The surface covered by this nanobody spanned two helices and a stretch of loop on an HNH domain-containing protein from a marine sediment metagenome. One helix offered acidic side chains, the loop a methionine, and the other helix a tryptophan and a lysine.

Target sequence, possibly one domain of a larger protein: MKQTPLRPVSKKQSKELAVRTSLKRELLDECDHTCMTCNNLRLDFRGLSLSHVIALGSGGKTTRENCLIECYPCHDEYEKHAERRPEWQKVKFNIE

Starting nanobody: EVQLVESGGGLVQAGGSLRLSCVASGITLKNRLMAWYRQPPGNERDWVATIIGKLTYYADSVKGRFTVSRDNAKNTLYLQMNSLEPEDTATYYCWDDLLDIWGQGTLVTVSS

Structure prediction before any mutation:
Amino acid sequence: MKQTPLRPVSKKQSKELAVRTSLKRELLDECDHTCMTCNNLRLDFRGLSLSHVIALGSGGKTTRENCLIECYPCHDEYEKHAERRPEWQKVKFNIE
Amino acid sequence: EVQLVESGGGLVQAGGSLRLSCVASGITLKNRLMAWYRQPPGNERDWVATIIGKLTYYADSVKGRFTVSRDNAKNTLYLQMNSLEPEDTATYYCWDDLLDIWGQGTLVTVSS
């Protein structure tokens, strides 16, 4: 069975991936690889993600003003339940 | 035993500056998510600033006037407050997110 090559991403997707990768690298270094939401309390083996407070599909941008470094459990929970975010995040990002 | 002790508060005229300190014992502040909060007289506690690693975040009301920083050698968190306004009058608290502990606070009074 021949292995099918991966399909190329669009030019728009490629630019977004590059912006996301660069921002994630910068923020990870600056926050010393610490989940900004649980302060690494959850100890998740999947590591840390770049989370958008306002989703891209809702008009959010991949910028320092809209992105956080979070572990996967925090990302999953607070994507669904933004009202449960820490108080400082709710105030900073005007959530709820 | 873990303690956070704030200092540096006092009376200052509007437009003035103060630097608050929060000295920690029993924990090392490096890499921890720490914050400053304030409680104006007769009001609820308000978030002021958060620091994690080198990243800092500020409430809109203080952005550009206040700077949070950390000196790992002294195990001390700072809040530099410039261009103070009477609305900044409050008791200021430092907070450690992981342990959910607070200092006892330092009073800042800004006169007009």

Residues are numbered sequentially along each chain, not by an antibody scheme. All structures and outcomes here were computed, and no binding was measured. Each candidate was made from the best design so far, called the parent, and compared with it.

The first candidate combined N31T and L33E in CDR1, where Asn31 had rested against the target's Asp32, and Leu33 against its Met36 and Trp88. The pair made for what was likely a far poorer binder than the parent. No reliable binding pose emerged. A charge beside nonpolar side chains may have been costly, but the two substitutions could not be judged separately.

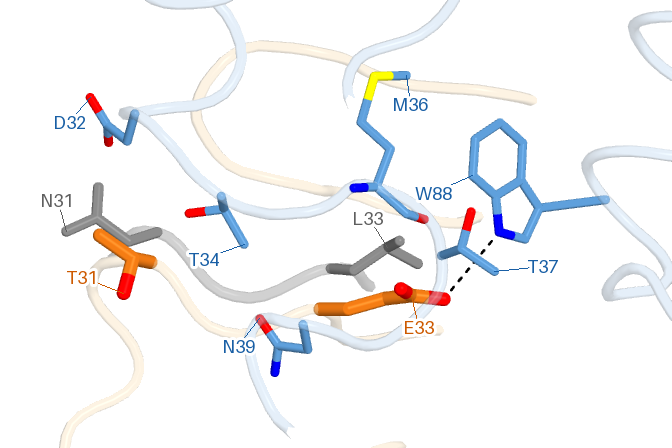
N31T and L33E near the target's Asp32, Met36 and Trp88, with old side chains in gray, new ones in orange and target residues in blue. The close-ups each come from a single predicted structure, whose polar contacts are dashed; the discussion ignores those that don't recur across predictions.

L55A shortened a CDR2 leucine that lay against the target's Leu27, Glu30, Cys31 and Met36. For this variant, the interface was predicted to bind worse. Alanine touched only Glu30, with which it made a backbone hydrogen bond, probably too little to repay the lost hydrophobic contact.

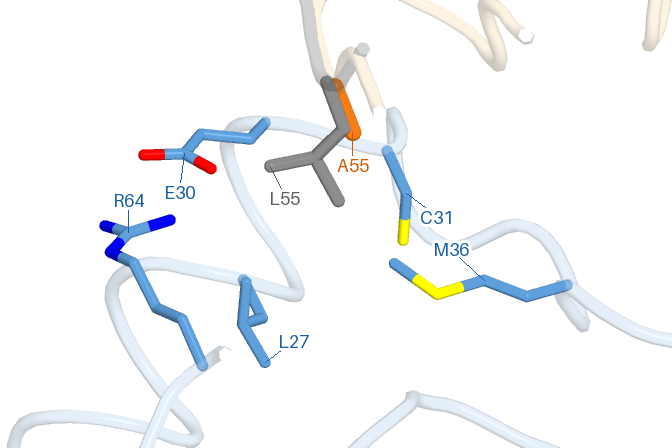
L55A with the target's Leu27, Glu30, Cys31 and Met36.

Next came G53D with L98A. Gly53 in CDR2 had grazed the target's Glu30 and Cys31, while Leu98 in CDR3 had leaned on its Leu41. The computed effect on binding was strongly negative, and the nanobody could not be placed with confidence. Repulsion from Glu30, lost contact with Leu41, or both could have been responsible.

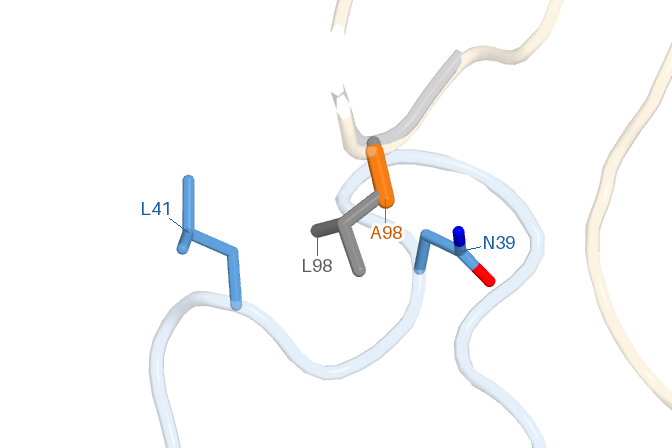
L98A, overlaid on the parent's pose, near the target's Asn39 and Leu41.

T50Y put an aromatic ring in place of a CDR2 threonine that sat against the target's Trp88. Introducing it brought a steep decline in predicted binding and left the pose uncertain. There was probably too little room for tyrosine beside the tryptophan.

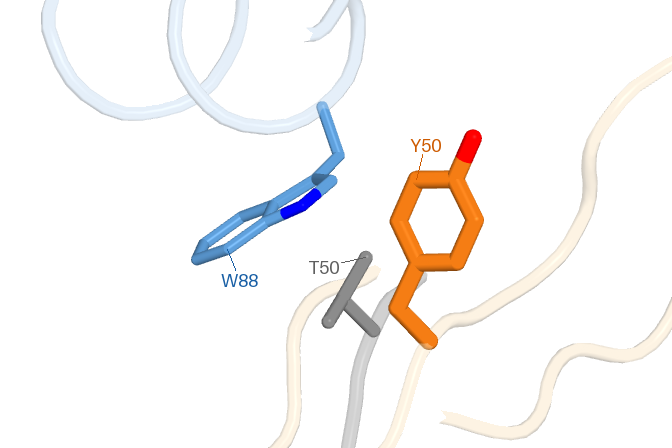
T50Y beside the target's Trp88.

K54R exchanged one basic residue for another in CDR2, where Lys54 had lain along the target's Glu30 and hydrogen-bonded to it backbone to backbone. The result was likely a better binder than the parent. Arg54 kept that bond and formed a salt bridge with the target's Asp29, while the binder's Ile52 gained contact with Cys31 and Trp88. Arginine's longer reach and broad charged tip plausibly suited this acidic helix. This candidate became the parent.

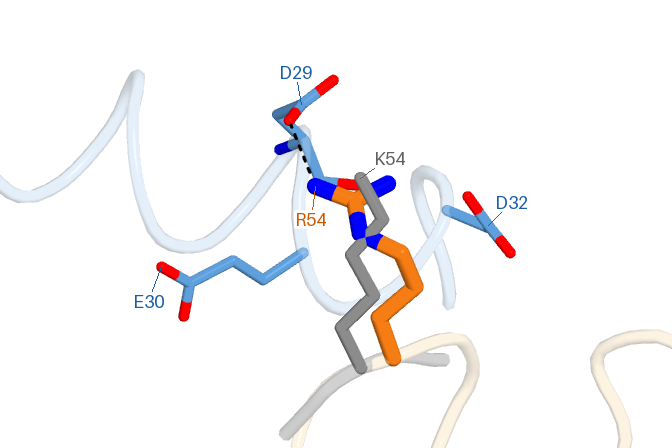
K54R with the target's Asp29, Glu30 and Asp32.

T50D placed an acid at the threonine facing the target's Trp88. The modelled interface bound far worse, with no dependable pose. Aspartate is close to threonine in size, so the likelier problem here was a charge shielded from water by the tryptophan ring.

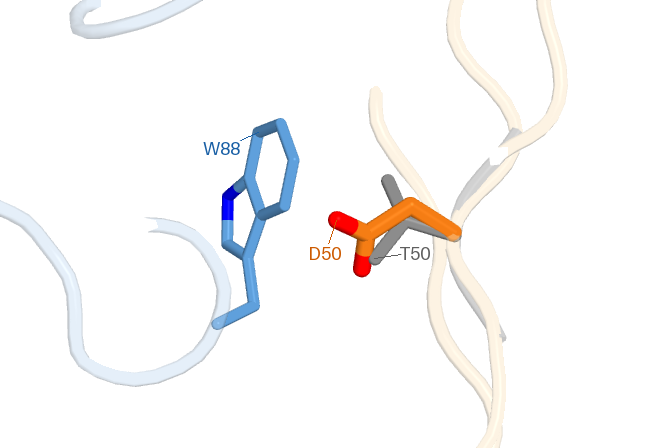
T50D, overlaid on the parent's pose, beside the target's Trp88.

L55F enlarged the leucine nestled among the target's Leu27, Glu30, Cys31 and Met36, whose backbone by now also bonded to Glu30. The predicted effect on binding was sharply negative, and no convincing complex formed. Taken with the alanine result, this suggested a niche that leucine filled and a rigid ring overfilled.

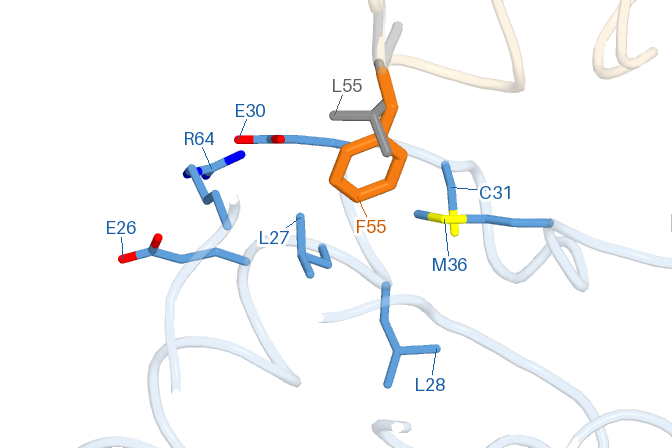
L55F, overlaid on the parent's pose, among the target's Leu27, Glu30, Cys31 and Met36.

L98Q made a polar residue of the CDR3 leucine, which in this parent touched the target's Asn39 and Leu41. What followed was a decline in predicted binding. Gln98 stayed against Asn39 and hydrogen-bonded to it but let go of Leu41. The binder's Ile52 also lost Trp88, and Leu55 its backbone bond to Glu30. The new hydrogen bond apparently did not cover these losses.

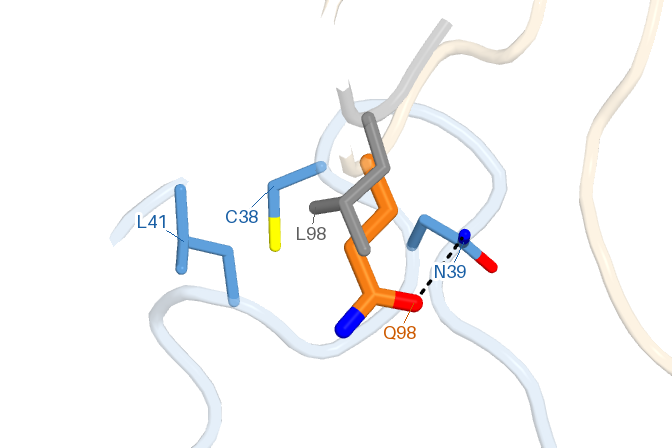
L98Q with the target's Cys38, Asn39 and Leu41.

G53R and Y58D were then paired in CDR2. Gly53 had only skimmed the target's Glu30 and Cys31, and Tyr58 its Lys92. This candidate was likely a much poorer binder than the parent, and its pose was unresolved. Each new charge had an opposite charge nearby, but that evidently was not enough, and either substitution could have caused the decline.

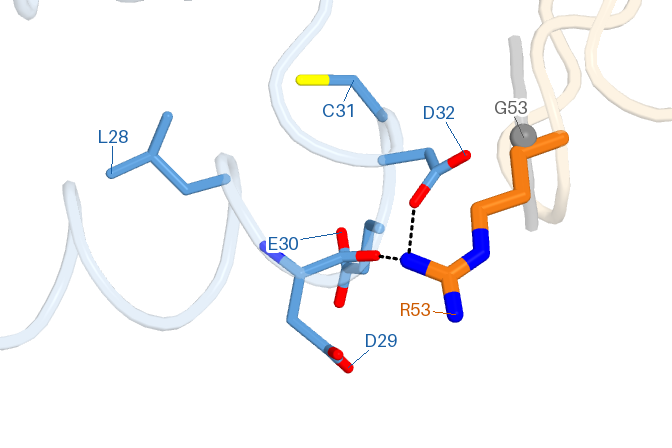
G53R near the target's Asp29, Glu30, Cys31 and Asp32.

R32N replaced a CDR1 arginine that had only brushed the target's Asn39. The variant was predicted to bind far worse and found no trustworthy pose. So slight a contact did not explain this, although the arginine may have helped shape its own loop.

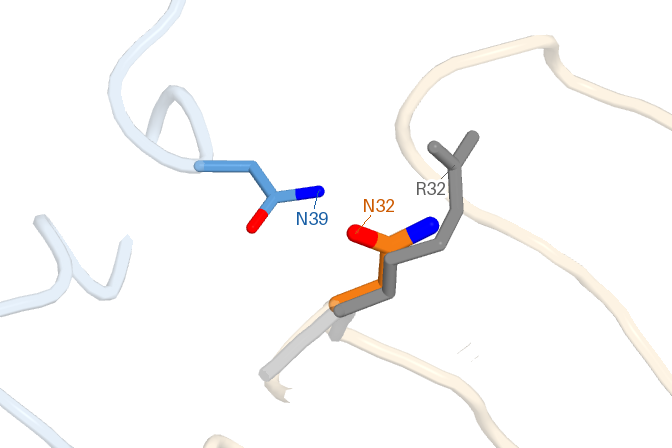
R32N, overlaid on the parent's pose, near the target's Asn39.

G53I and D97Y added bulk at two sites of faint contact, Gly53 by the target's Glu30 and Cys31, and Asp97 in CDR3 by its Thr37 and Asn39. Their joint effect on computed binding was strongly negative, with no credible placement of the nanobody. A branched side chain may have strained the CDR2 turn, but the tyrosine could equally have been at fault.

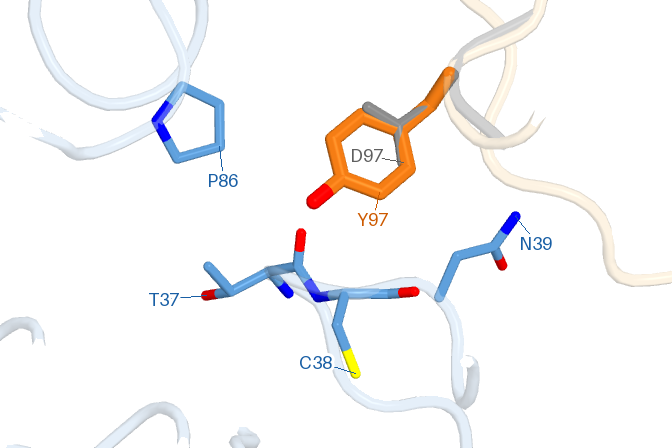
D97Y, overlaid on the parent's pose, near the target's Thr37, Cys38 and Asn39.

T50Y came up again, now in the parent carrying Arg54, where Thr50 still met the target's Trp88. Introducing it once more gave a large drop in predicted binding and no settled pose. The repeat supported the idea that space here was limited.

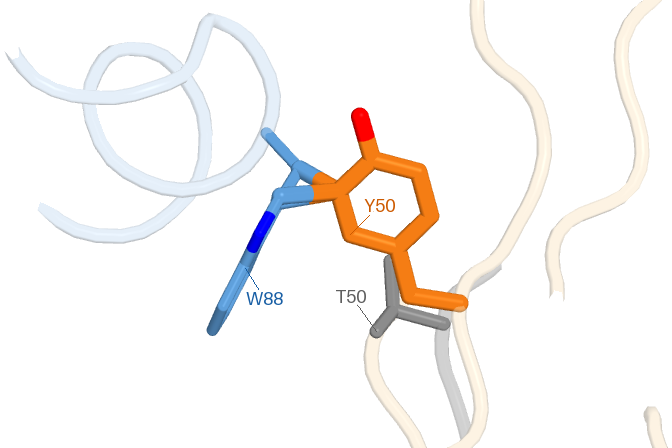
T50Y in the Arg54 parent, beside the target's Trp88.

L33I swapped a CDR1 leucine for its isomer. In this parent, Leu33 touched only the target's Met36. The outcome was likely a far better binder than the parent. Ile33 kept Met36 and added contact with Asn39, and the binder's residues 31 and 33 both gained backbone hydrogen bonds to that asparagine. Branching closer to the backbone may have set CDR1 in a better position against the target's loop. This candidate became the parent.

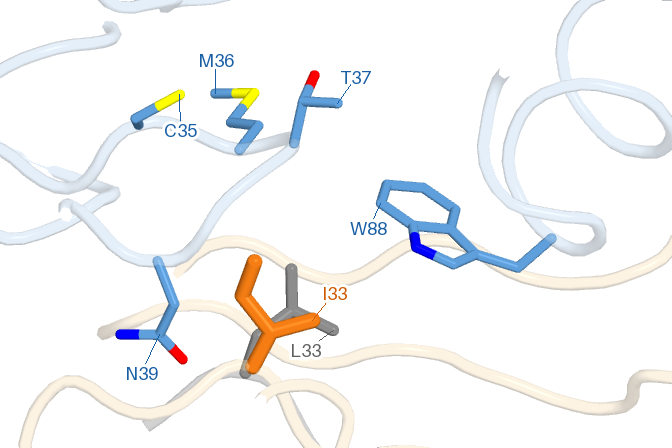
L33I with the target's Met36, Thr37, Asn39 and Trp88.

Y57H changed the ring of a CDR2 tyrosine that lay against the target's Trp88 and Lys92. The interface was predicted to bind far worse. His57 kept both neighbors and even reached Met36, so the contacts alone did not account for the drop. A smaller, more polar ring may have matched this largely nonpolar patch poorly.

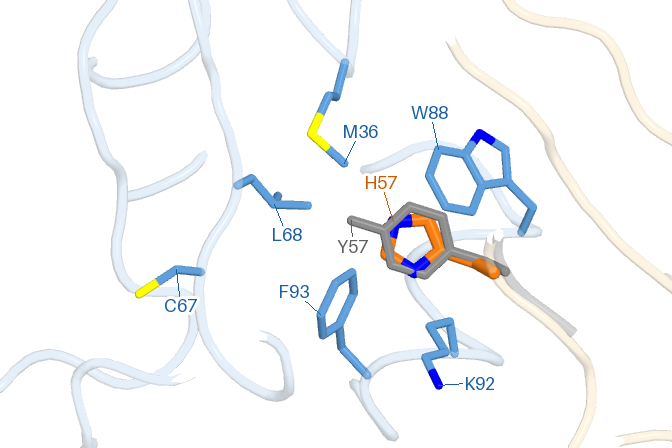
Y57H among the target's Met36, Trp88 and Lys92.

G53N gave a side chain to the glycine that hovered by the target's Glu30, Cys31 and Asp32. The predicted effect on binding was about neutral. Asn53 settled against Cys31 and Asp32 and hydrogen-bonded to the backbone of Glu30, but the binder's Leu55 lost its own bond there, so gain and loss may have cancelled. Glycine was evidently not essential, though asparagine is unusually good at adopting glycine-like backbone angles. The parent was retained.

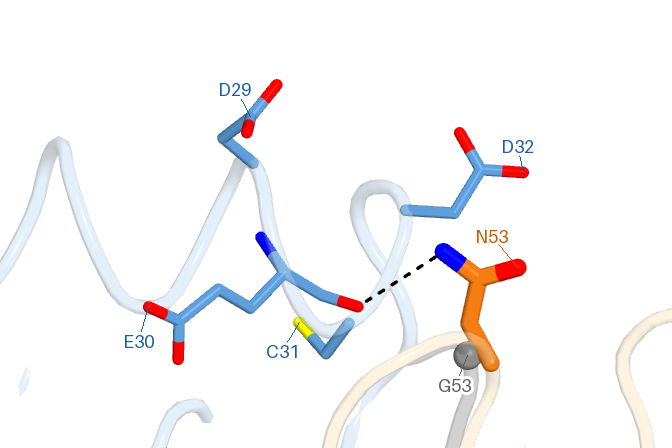
G53N with the target's Glu30, Cys31 and Asp32.

Y57F and D97R together removed the hydroxyl from the tyrosine on the target's Trp88 and Lys92, and reversed the charge of an aspartate at the fringe of its Thr37 and Trp88. Introducing them gave an improvement in predicted binding. Phe57 held both contacts and added Met36, and Arg97 hydrogen-bonded to the backbone of Thr37, although the binder's Leu55 lost its bond to Glu30. A more hydrophobic ring, the new hydrogen bond, or both may have helped, as neither substitution was tried alone. Both were kept.

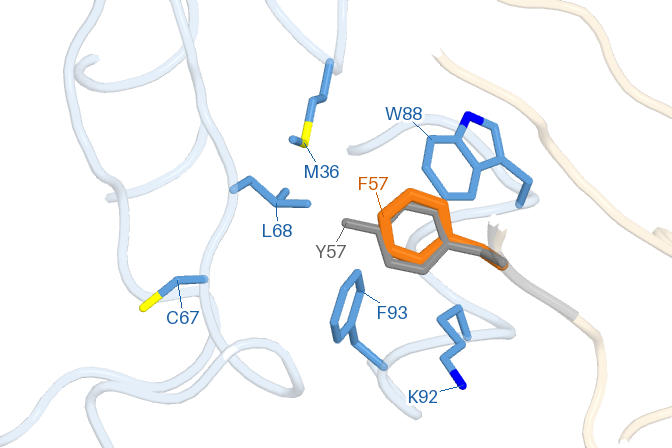
Y57F among the target's Met36, Trp88 and Lys92.

That candidate, carrying L33I, K54R, Y57F and D97R, was the best overall. It had a confidently modelled interface and was predicted to bind far better than the starting nanobody.

Final sequence: EVQLVESGGGLVQAGGSLRLSCVASGITLKNRIMAWYRQPPGNERDWVATIIGRLTFYADSVKGRFTVSRDNAKNTLYLQMNSLEPEDTATYYCWDRLLDIWGQGTLVTVSS

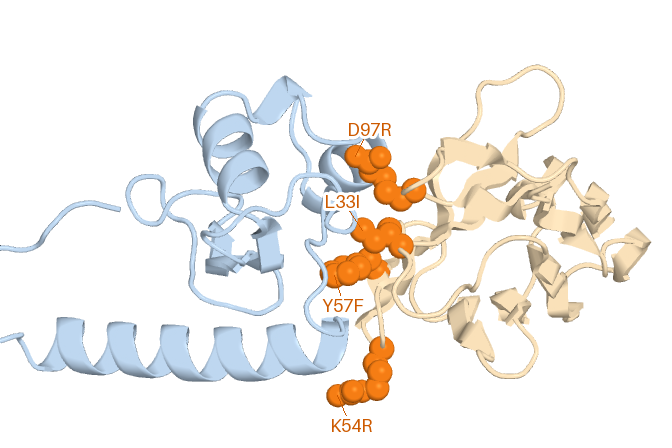
The final complex, with the target in pale blue, the binder in pale orange and side chains that differ from the start as orange spheres.

For this target, the predictions favored a closely fitted, largely nonpolar center over its Cys31, Met36 and Trp88. The binder supplied this with isoleucine at 33, a small uncharged threonine at 50, leucine at 55 and a large ring at 57, supported by Trp47 and Ile52, which were never varied. Around that center, they favored arginine at 54 to pair with the target's Asp29, a CDR1 backbone placed to hydrogen-bond with its Asn39, and leucine at 98 to cover its Leu41. Phe57 and Arg97 were favored as a pair, and position 53 accepted glycine or asparagine.

The predictions disfavored tyrosine or aspartate at 50, alanine or phenylalanine at 55, histidine at 57, glutamine at 98, and asparagine in place of the binder's Arg32, despite its slight contact. Glutamate at 33 and charged or branched residues at 53 also warranted caution, though they were seen only alongside other substitutions. Overall, modest changes that preserved the nonpolar fit fared best, and a new hydrogen bond was no guarantee of a predicted gain.